# Varying a helical minibinder against chorismate mutase

The binder covers a patch of a Rhizobiaceae chorismate mutase made of two helical stretches and the loop between them. Leucine, isoleucine, valine and proline give this surface a hydrophobic character, with charged and polar side chains alongside.

Target sequence: MQKTAAECTTMADIRVEIDRIDHALMTLFAERWGYIERAAEIKRPLNLKADIPVRVTEVKQNARRNAIDLRLDPDFYEDLWARLVESAIAHERKLLGEDDAEI

Starting binder, 83 residues: SLEEDKQWIRYIKLMINNGKEALKKKGLSKKDRKIVKNVVADAEAMLSFYINMYKLDKAGGGGHEKETKAKVAAALAAHHHHQ

Predicted starting complex, target first:
């Protein structure tokens, strides 16, 4: 039932496959979110902060390198992962109670 | 890079120190104690790795630097699943 890009002959074909891929991507983001929440649980007894600057740099560089390896735009995907990391840090800050301490 | 190695060493030392302090406290639950012990054990192994990488990077590297880093990384992977 799935068509490769080369097998798509109509715009309806393209939309079906893109919508399937977009849902699969969201499923992976949900799994990633579970690890983000687990990271906060691990950090709490260690009194560690949500933001780990050296790790943030590493994650963004990994996204850039992965984009290059897959022949995608590395600037775009580094920026995309920067946004994902910002969202993750905000959620971990909430879970760790950091917003109360800094306000 | 040398700066990244320094930053990882600093953060890993923070993890170890915070973990050892948490283990001294009487109020730590059994679940949290297991978490902290595991984090400290892994962090001590990672600290050794990054200290060796820093020394190799500071010395300017040699023909064996890449092989040495690969061997250390492989040994750490055999004992850890980094998540």
């Amino acid at each position: 039932m799935q068509k490769t890009a080369a097998e798509c002959t109509t715009m309806a074909d393209i939309r079906v496959e893109i919508d399937r891929i977009d849902h699969a991507l969201m499923t992976l983001f949900a799994e990633r979110w579970g690890y983000i929440e687990r990271a906060a649980e691990i950090k709490r007894p260690l009194n560690l902060k949500a933001d780990i600057p050296v790790r943030v740099t590493e994650v963004k560089q990994n996204a850039r390198r992965n984009a290059i390896d897959l022949r995608l735009d590395p600037d775009f995907y580094e920026d995309l992962w920067a946004r994902l990391v910002e969202s993750a840090i905000a959620h971990e800050r909430k879970l760790l109670g950091e917003d109360d301490a800094e306000i | 890079s040398l700066e990244e190695d320094k930053q990882w060493i600093r953060y890993i030392k923070l993890m170890i120190n915070n973990g050892k302090e948490a283990l001294k406290k009487k109020g730590l639950s059994k679940k949290d104690r297991k978490i902290v012990k595991n984090v400290v054990a892994d962090a001590e192994a990672m600290l050794s790795f990054y200290i060796n990488m820093y020394k190799l990077d500071k010395a300017g590297g040699g023909g064996h630097e890449k092989e040495t880093k690969a061997k250390v990384a492989a040994a750490l992977a055999a004992h850890h699943h980094h998540q």

The target's first stretch presents R38, I42, P45 and L46, its loop N47, L48 and I52, and its second stretch V54, R55, T57, E58 and Q61. Binder helix 1 follows the loop and second stretch, while helix 2 meets the first.

All structures and effects on binding described here are computed predictions, not measurements. Each variant is made from, and compared with, the reference, meaning the best design so far.

## 1. M15→Q + I35→V

This pair of mutations is predicted to destabilize the complex severely. In the reference, M15 on helix 1 rests against target L48, and I35 on helix 2 against target I42. The variant cannot be placed reliably, so its contacts are unknown. Glutamine adds polarity and valine shortens a side chain, which may weaken both hydrophobic contacts at once. The starting design remains the reference.

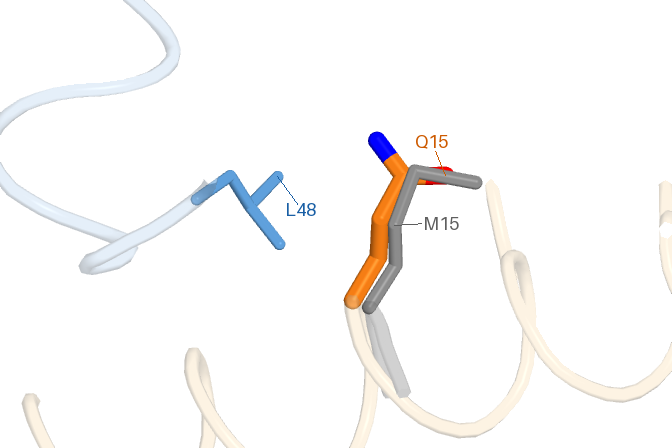
M15→Q beside target L48, with the old side chain in gray, the new one in orange and the target in blue. Only one of the repeated predictions is pictured each time, with dashes for its possible hydrogen bonds; the text counts only contacts that most of the models share.

## 2. E4→K + Y11→F

With these helix 1 mutations, the design performs about the same in silico. Binder E4 grazes target V54 and T57, and lysine similarly grazes V54 and Q61. F11 keeps the tyrosine's contacts with target L48 and I52, suggesting that the hydroxyl contributes little. Neither mutation is kept.

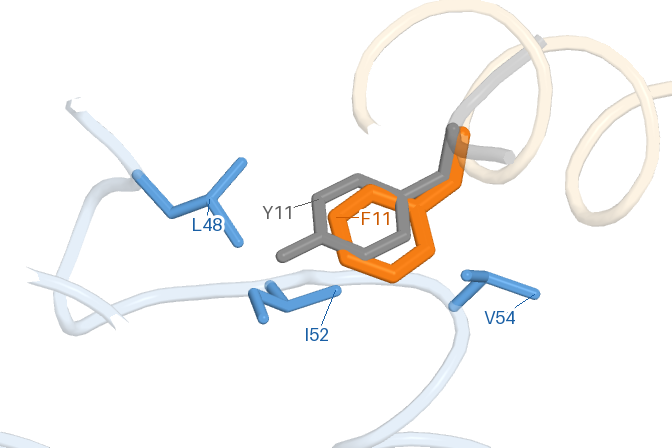
Y11→F with target L48, I52 and V54.

## 3. A22→W + D32→L

By the model, this variant is far less likely to bind. Binder A22 on helix 1 just reaches target P45, while D32 on helix 2 sits against it. No dependable binding arrangement emerges for the variant. Larger side chains may crowd the proline, though the effect cannot be assigned to either mutation, and both are dropped.

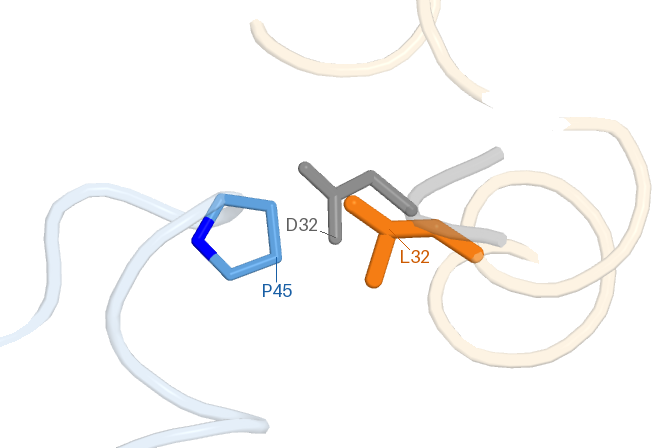
D32→L near target P45, with the variant superimposed on the reference pose.

## 4. E4→Q + R10→D

The variant carrying these helix 1 mutations is predicted to bind better. Where E4 only skims target V54 and T57, Q4 forms a hydrogen bond with target Q61. Binder position 10 has no persistent target contact as either arginine or aspartate. The new bond is one possible explanation, but the charge changes may also matter, and the pair does not separate these effects. Both mutations enter the reference.

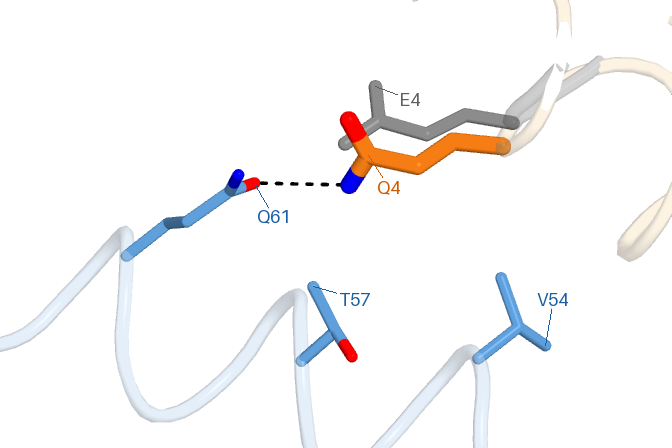
E4→Q with target V54, T57 and Q61.

## 5. M15→V

Valine at this helix 1 position outperforms methionine in silico. Both lie against target L48, although neighboring binder L14 loses its contact with that leucine in the variant. A compact, less flexible hydrophobic side chain may fit the loop more economically, but the contacts alone do not explain the gain. V15 is carried forward.

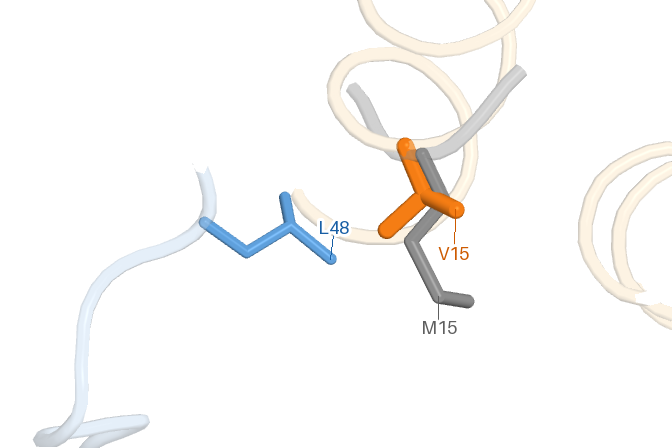
M15→V next to target L48.

## 6. N18→E + K31→L

Together these mutations are predicted to destabilize the complex. Binder N18 on helix 1 hydrogen-bonds to the backbone of target L46 and N47, whereas E18 leans against L48 instead. On helix 2, L31 removes a positive charge near target R38 but makes no lasting contact. Glutamate is longer than asparagine and lacks its amide donor, so the lost backbone bonding plausibly outweighs any relief of repulsion. The reference stands.

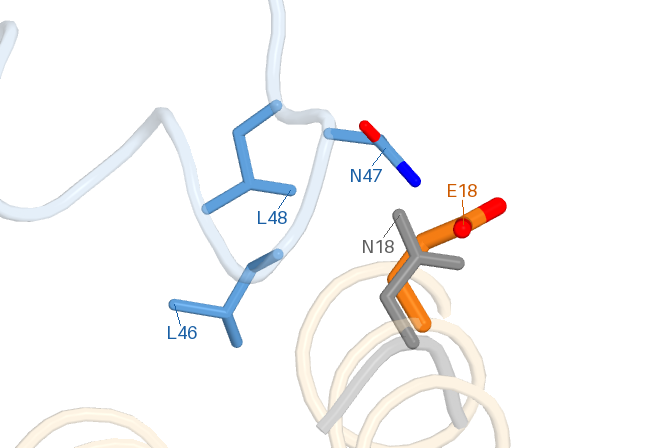
N18→E with target L46, N47 and L48.

## 7. S48→P

Predicted binding is essentially unchanged by this mutation. Binder position 48, in helix 2, has no regular contact with the target before or after. Proline often disrupts helices, yet it appears tolerated here. The reference keeps serine.

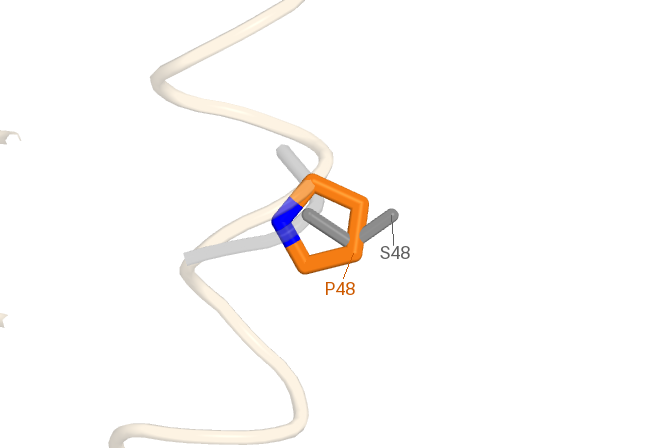
Binder S48→P, with no target residue near enough to show.

## 8. N18→E + D32→N

This combination underperforms in silico. Binder E18 again trades hydrogen bonding to the backbone of target L46 and N47 for contact with L48. N32 stays against target P45, as aspartate does, and the binder shifts its position. Two poorer variants now share N18→E, which points toward the lost backbone bonding without isolating it. Neither mutation is retained.

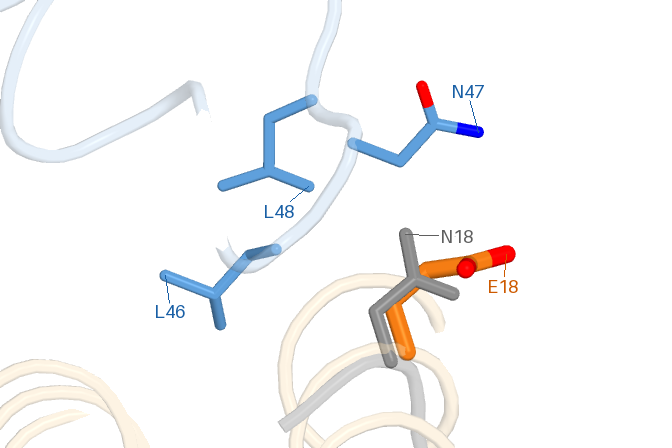
N18→E in this variant, alongside target L46, N47 and L48.

## 9. N18→Q + V36→W

The model makes this variant much less likely to bind. In the reference, N18 bonds to the target backbone, and V36 on helix 2 nestles against target P45 and L46. The variant's placement is too uncertain to assign contacts. Glutamine carries its amide farther out, and tryptophan may overfill the space that valine occupies, so either could be responsible. Both are set aside.

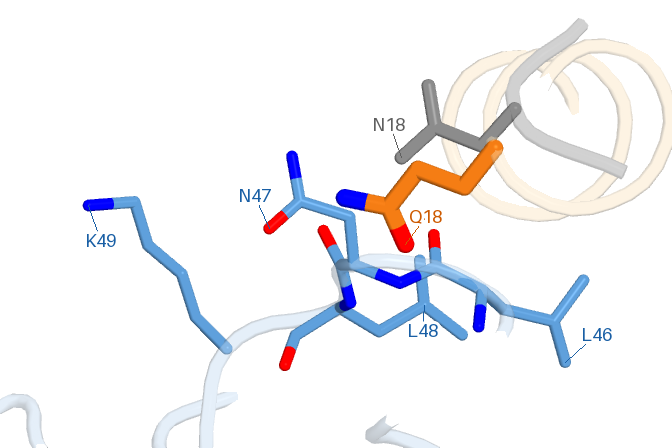
N18→Q overlaid on the reference pose, with target L46, N47, L48 and K49.

## 10. A45→I + S48→P

These helix 2 mutations are predicted to stabilize the complex. Neither position touches the target consistently, before or after. New contacts appear instead on helix 3, where binder K69 forms a salt bridge with target E58 and binder E65 brings a like charge near the same residue.

Because S48→P alone makes little difference to the same reference, I45 seems to be needed, either by itself or together with the proline. It may alter how the binder's helices fit together, bringing helix 3 toward the target. This variant becomes the reference.

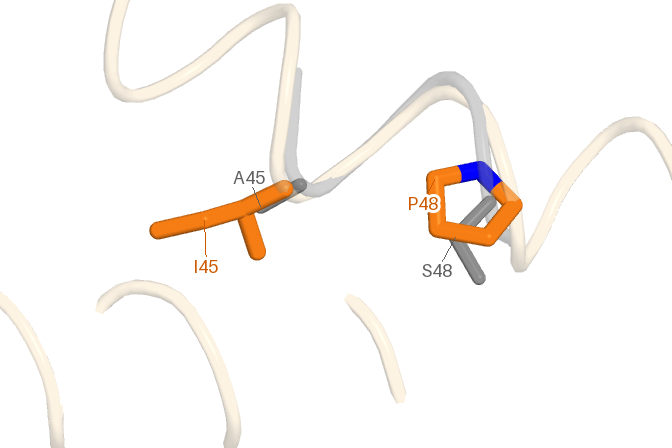
Binder A45→I + S48→P, with no target residue within drawing range.

## 11. N18→L + K69→Y

Much worse binding is predicted for this pair. Leucine's side chain cannot hydrogen-bond to the target backbone as N18 does, and it only brushes target L46, N47 and L48. Binder Y69 gives up the salt bridge to target E58 without a steady replacement, and binder E65 is no longer near E58 either. Losing polar interactions at separate parts of the site may account for the size of the drop. The reference is unchanged.

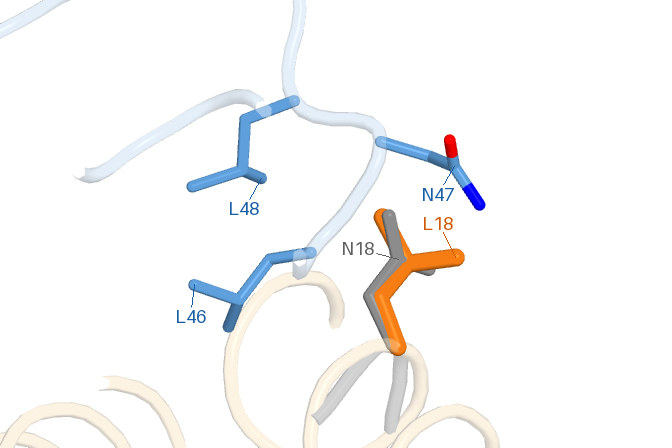
N18→L beside target L46, N47 and L48.

## 12. Y11→E + D32→A

These mutations leave the design less likely to bind, by the model. Binder E11 still meets target I52, as Y11 does in the reference, and A32 still meets target P45. Binder L14 even regains contact with target L48, so lost partners do not explain the result. A carboxylate probably suits isoleucine less well than an aromatic ring, and alanine may cover less of the proline. Neither is adopted.

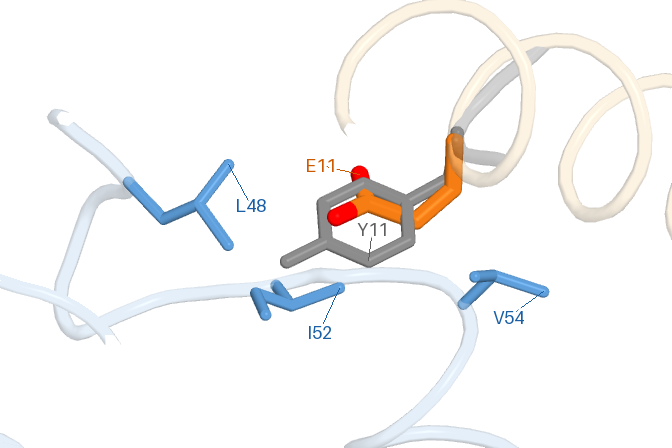
Y11→E with target L48, I52 and V54.

## 13. Q4→S + W8→D

In silico, this helix 1 variant underperforms the reference. Binder W8 spreads across target V54, R55 and E58, whereas D8 scarcely reaches V54. S4 loses the hydrogen bond to target Q61 and also makes only glancing contact with V54. Replacing a broad ring with a small acid near target E58 is a likely cost, although both mutations may contribute. The reference retains Q4 and W8.

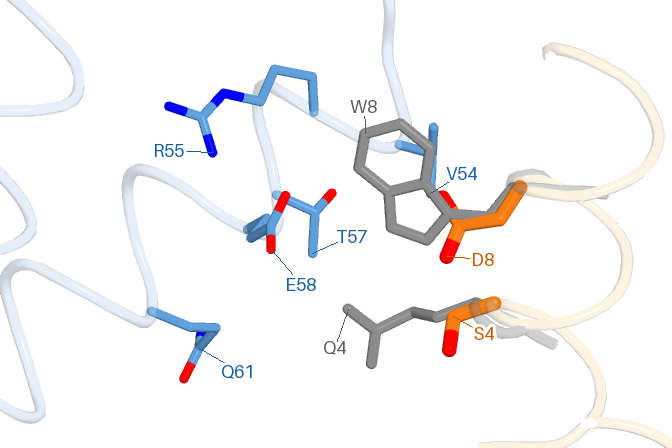
Q4→S + W8→D with target V54, R55, T57, E58 and Q61.

## 14. Q4→N

Asparagine here is predicted to bind about as well as glutamine. The shorter amide loses the hydrogen bond to target Q61 and lightly touches V54 and T57. That bond therefore seems dispensable in this reference, which weakens it as an explanation for variant 4 and points toward W8→D as the main cost in variant 13. Q4 stays.

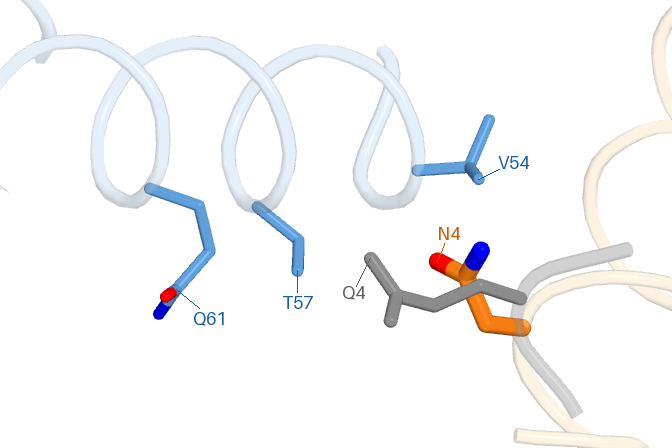
Q4→N near target V54, T57 and Q61.

## 15. Y11→P + I35→N

A large destabilization of the complex is predicted for this variant. Binder Y11 and I35 cover target I52 and I42, respectively, in the reference, but the model settles on no trustworthy arrangement for the variant. Proline removes the ring and may distort helix 1, while asparagine puts a polar group at a hydrophobic contact on helix 2. Both mutations are discarded.

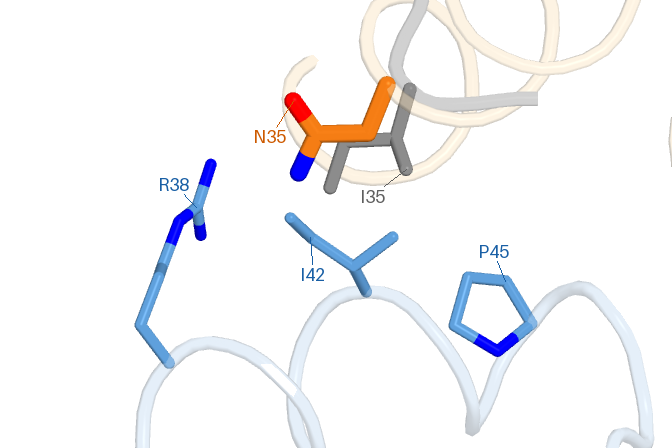
I35→N with target R38, I42 and P45.

## 16. V15→W + D32→I

This pair underperforms by a wide margin in silico. Binder W15 keeps the contact with target L48, and I32 the contact with target P45. Elsewhere, binder L14 returns to target L48, and binder K31 is no longer near target R38. These contacts do not explain the decline. Tryptophan may be too bulky, or isoleucine may fit poorly beside the proline. The reference is kept.

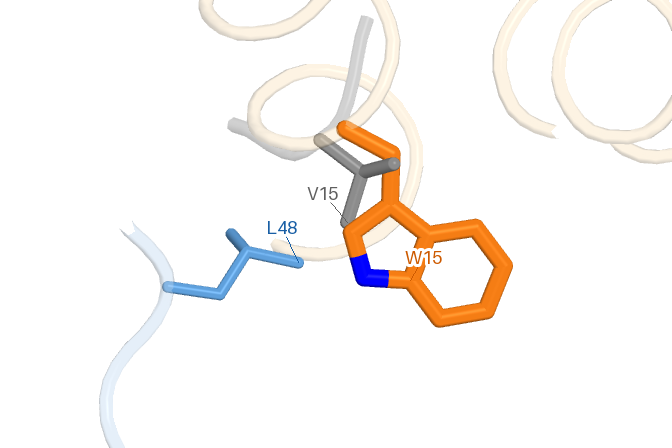
V15→W against target L48.

## The final design and what the target favors

The best design overall is variant 10, which carries E4→Q + R10→D + M15→V + A45→I + S48→P. It is predicted to bind far better than the start, and its interface is modelled with confidence.

Final sequence: SLEQDKQWIDYIKLVINNGKEALKKKGLSKKDRKIVKNVVADAEIMLPFYINMYKLDKAGGGGHEKETKAKVAAALAAHHHHQ

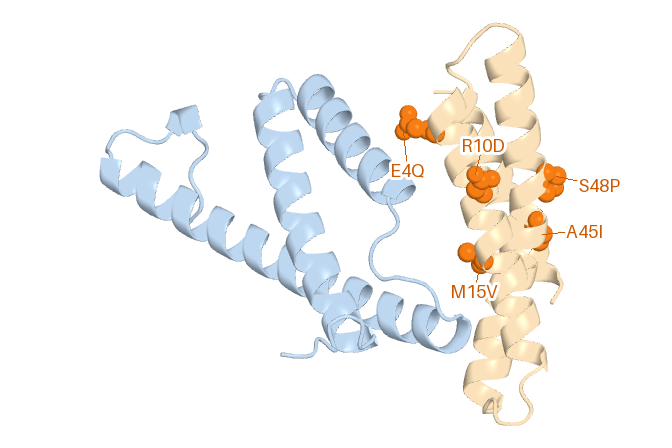
The final complex, with the target in pale blue, the binder in pale orange and side chains that differ from the start as orange spheres.

On binder helix 1, the predictions favor asparagine at 18 for bonding to the backbone of target L46 and N47, and compact, hydrophobic valine at 15 against target L48. They also favor aromatic rings at 8, over target V54, R55 and E58, and at 11, beside target I52. Position 4 accepts either amide, while Q7 contacts target V54 but is untested.

On helix 2, aliphatic I35, V36 and the untested V39 cover target I42, P45 and L46. Aspartate remains the supported choice at 32, although it is never changed alone. I45 with P48 is favored, apparently indirectly, and accompanies a salt bridge from K69 on helix 3 to target E58.

The predictions argue against replacing N18, putting tryptophan at 15, 22 or 36, introducing polar groups at 15 or 35, and exchanging the rings at 8 and 11 for acids or the latter for proline. These cautions all come from paired mutations, so the overall pattern is firmer than any single assignment.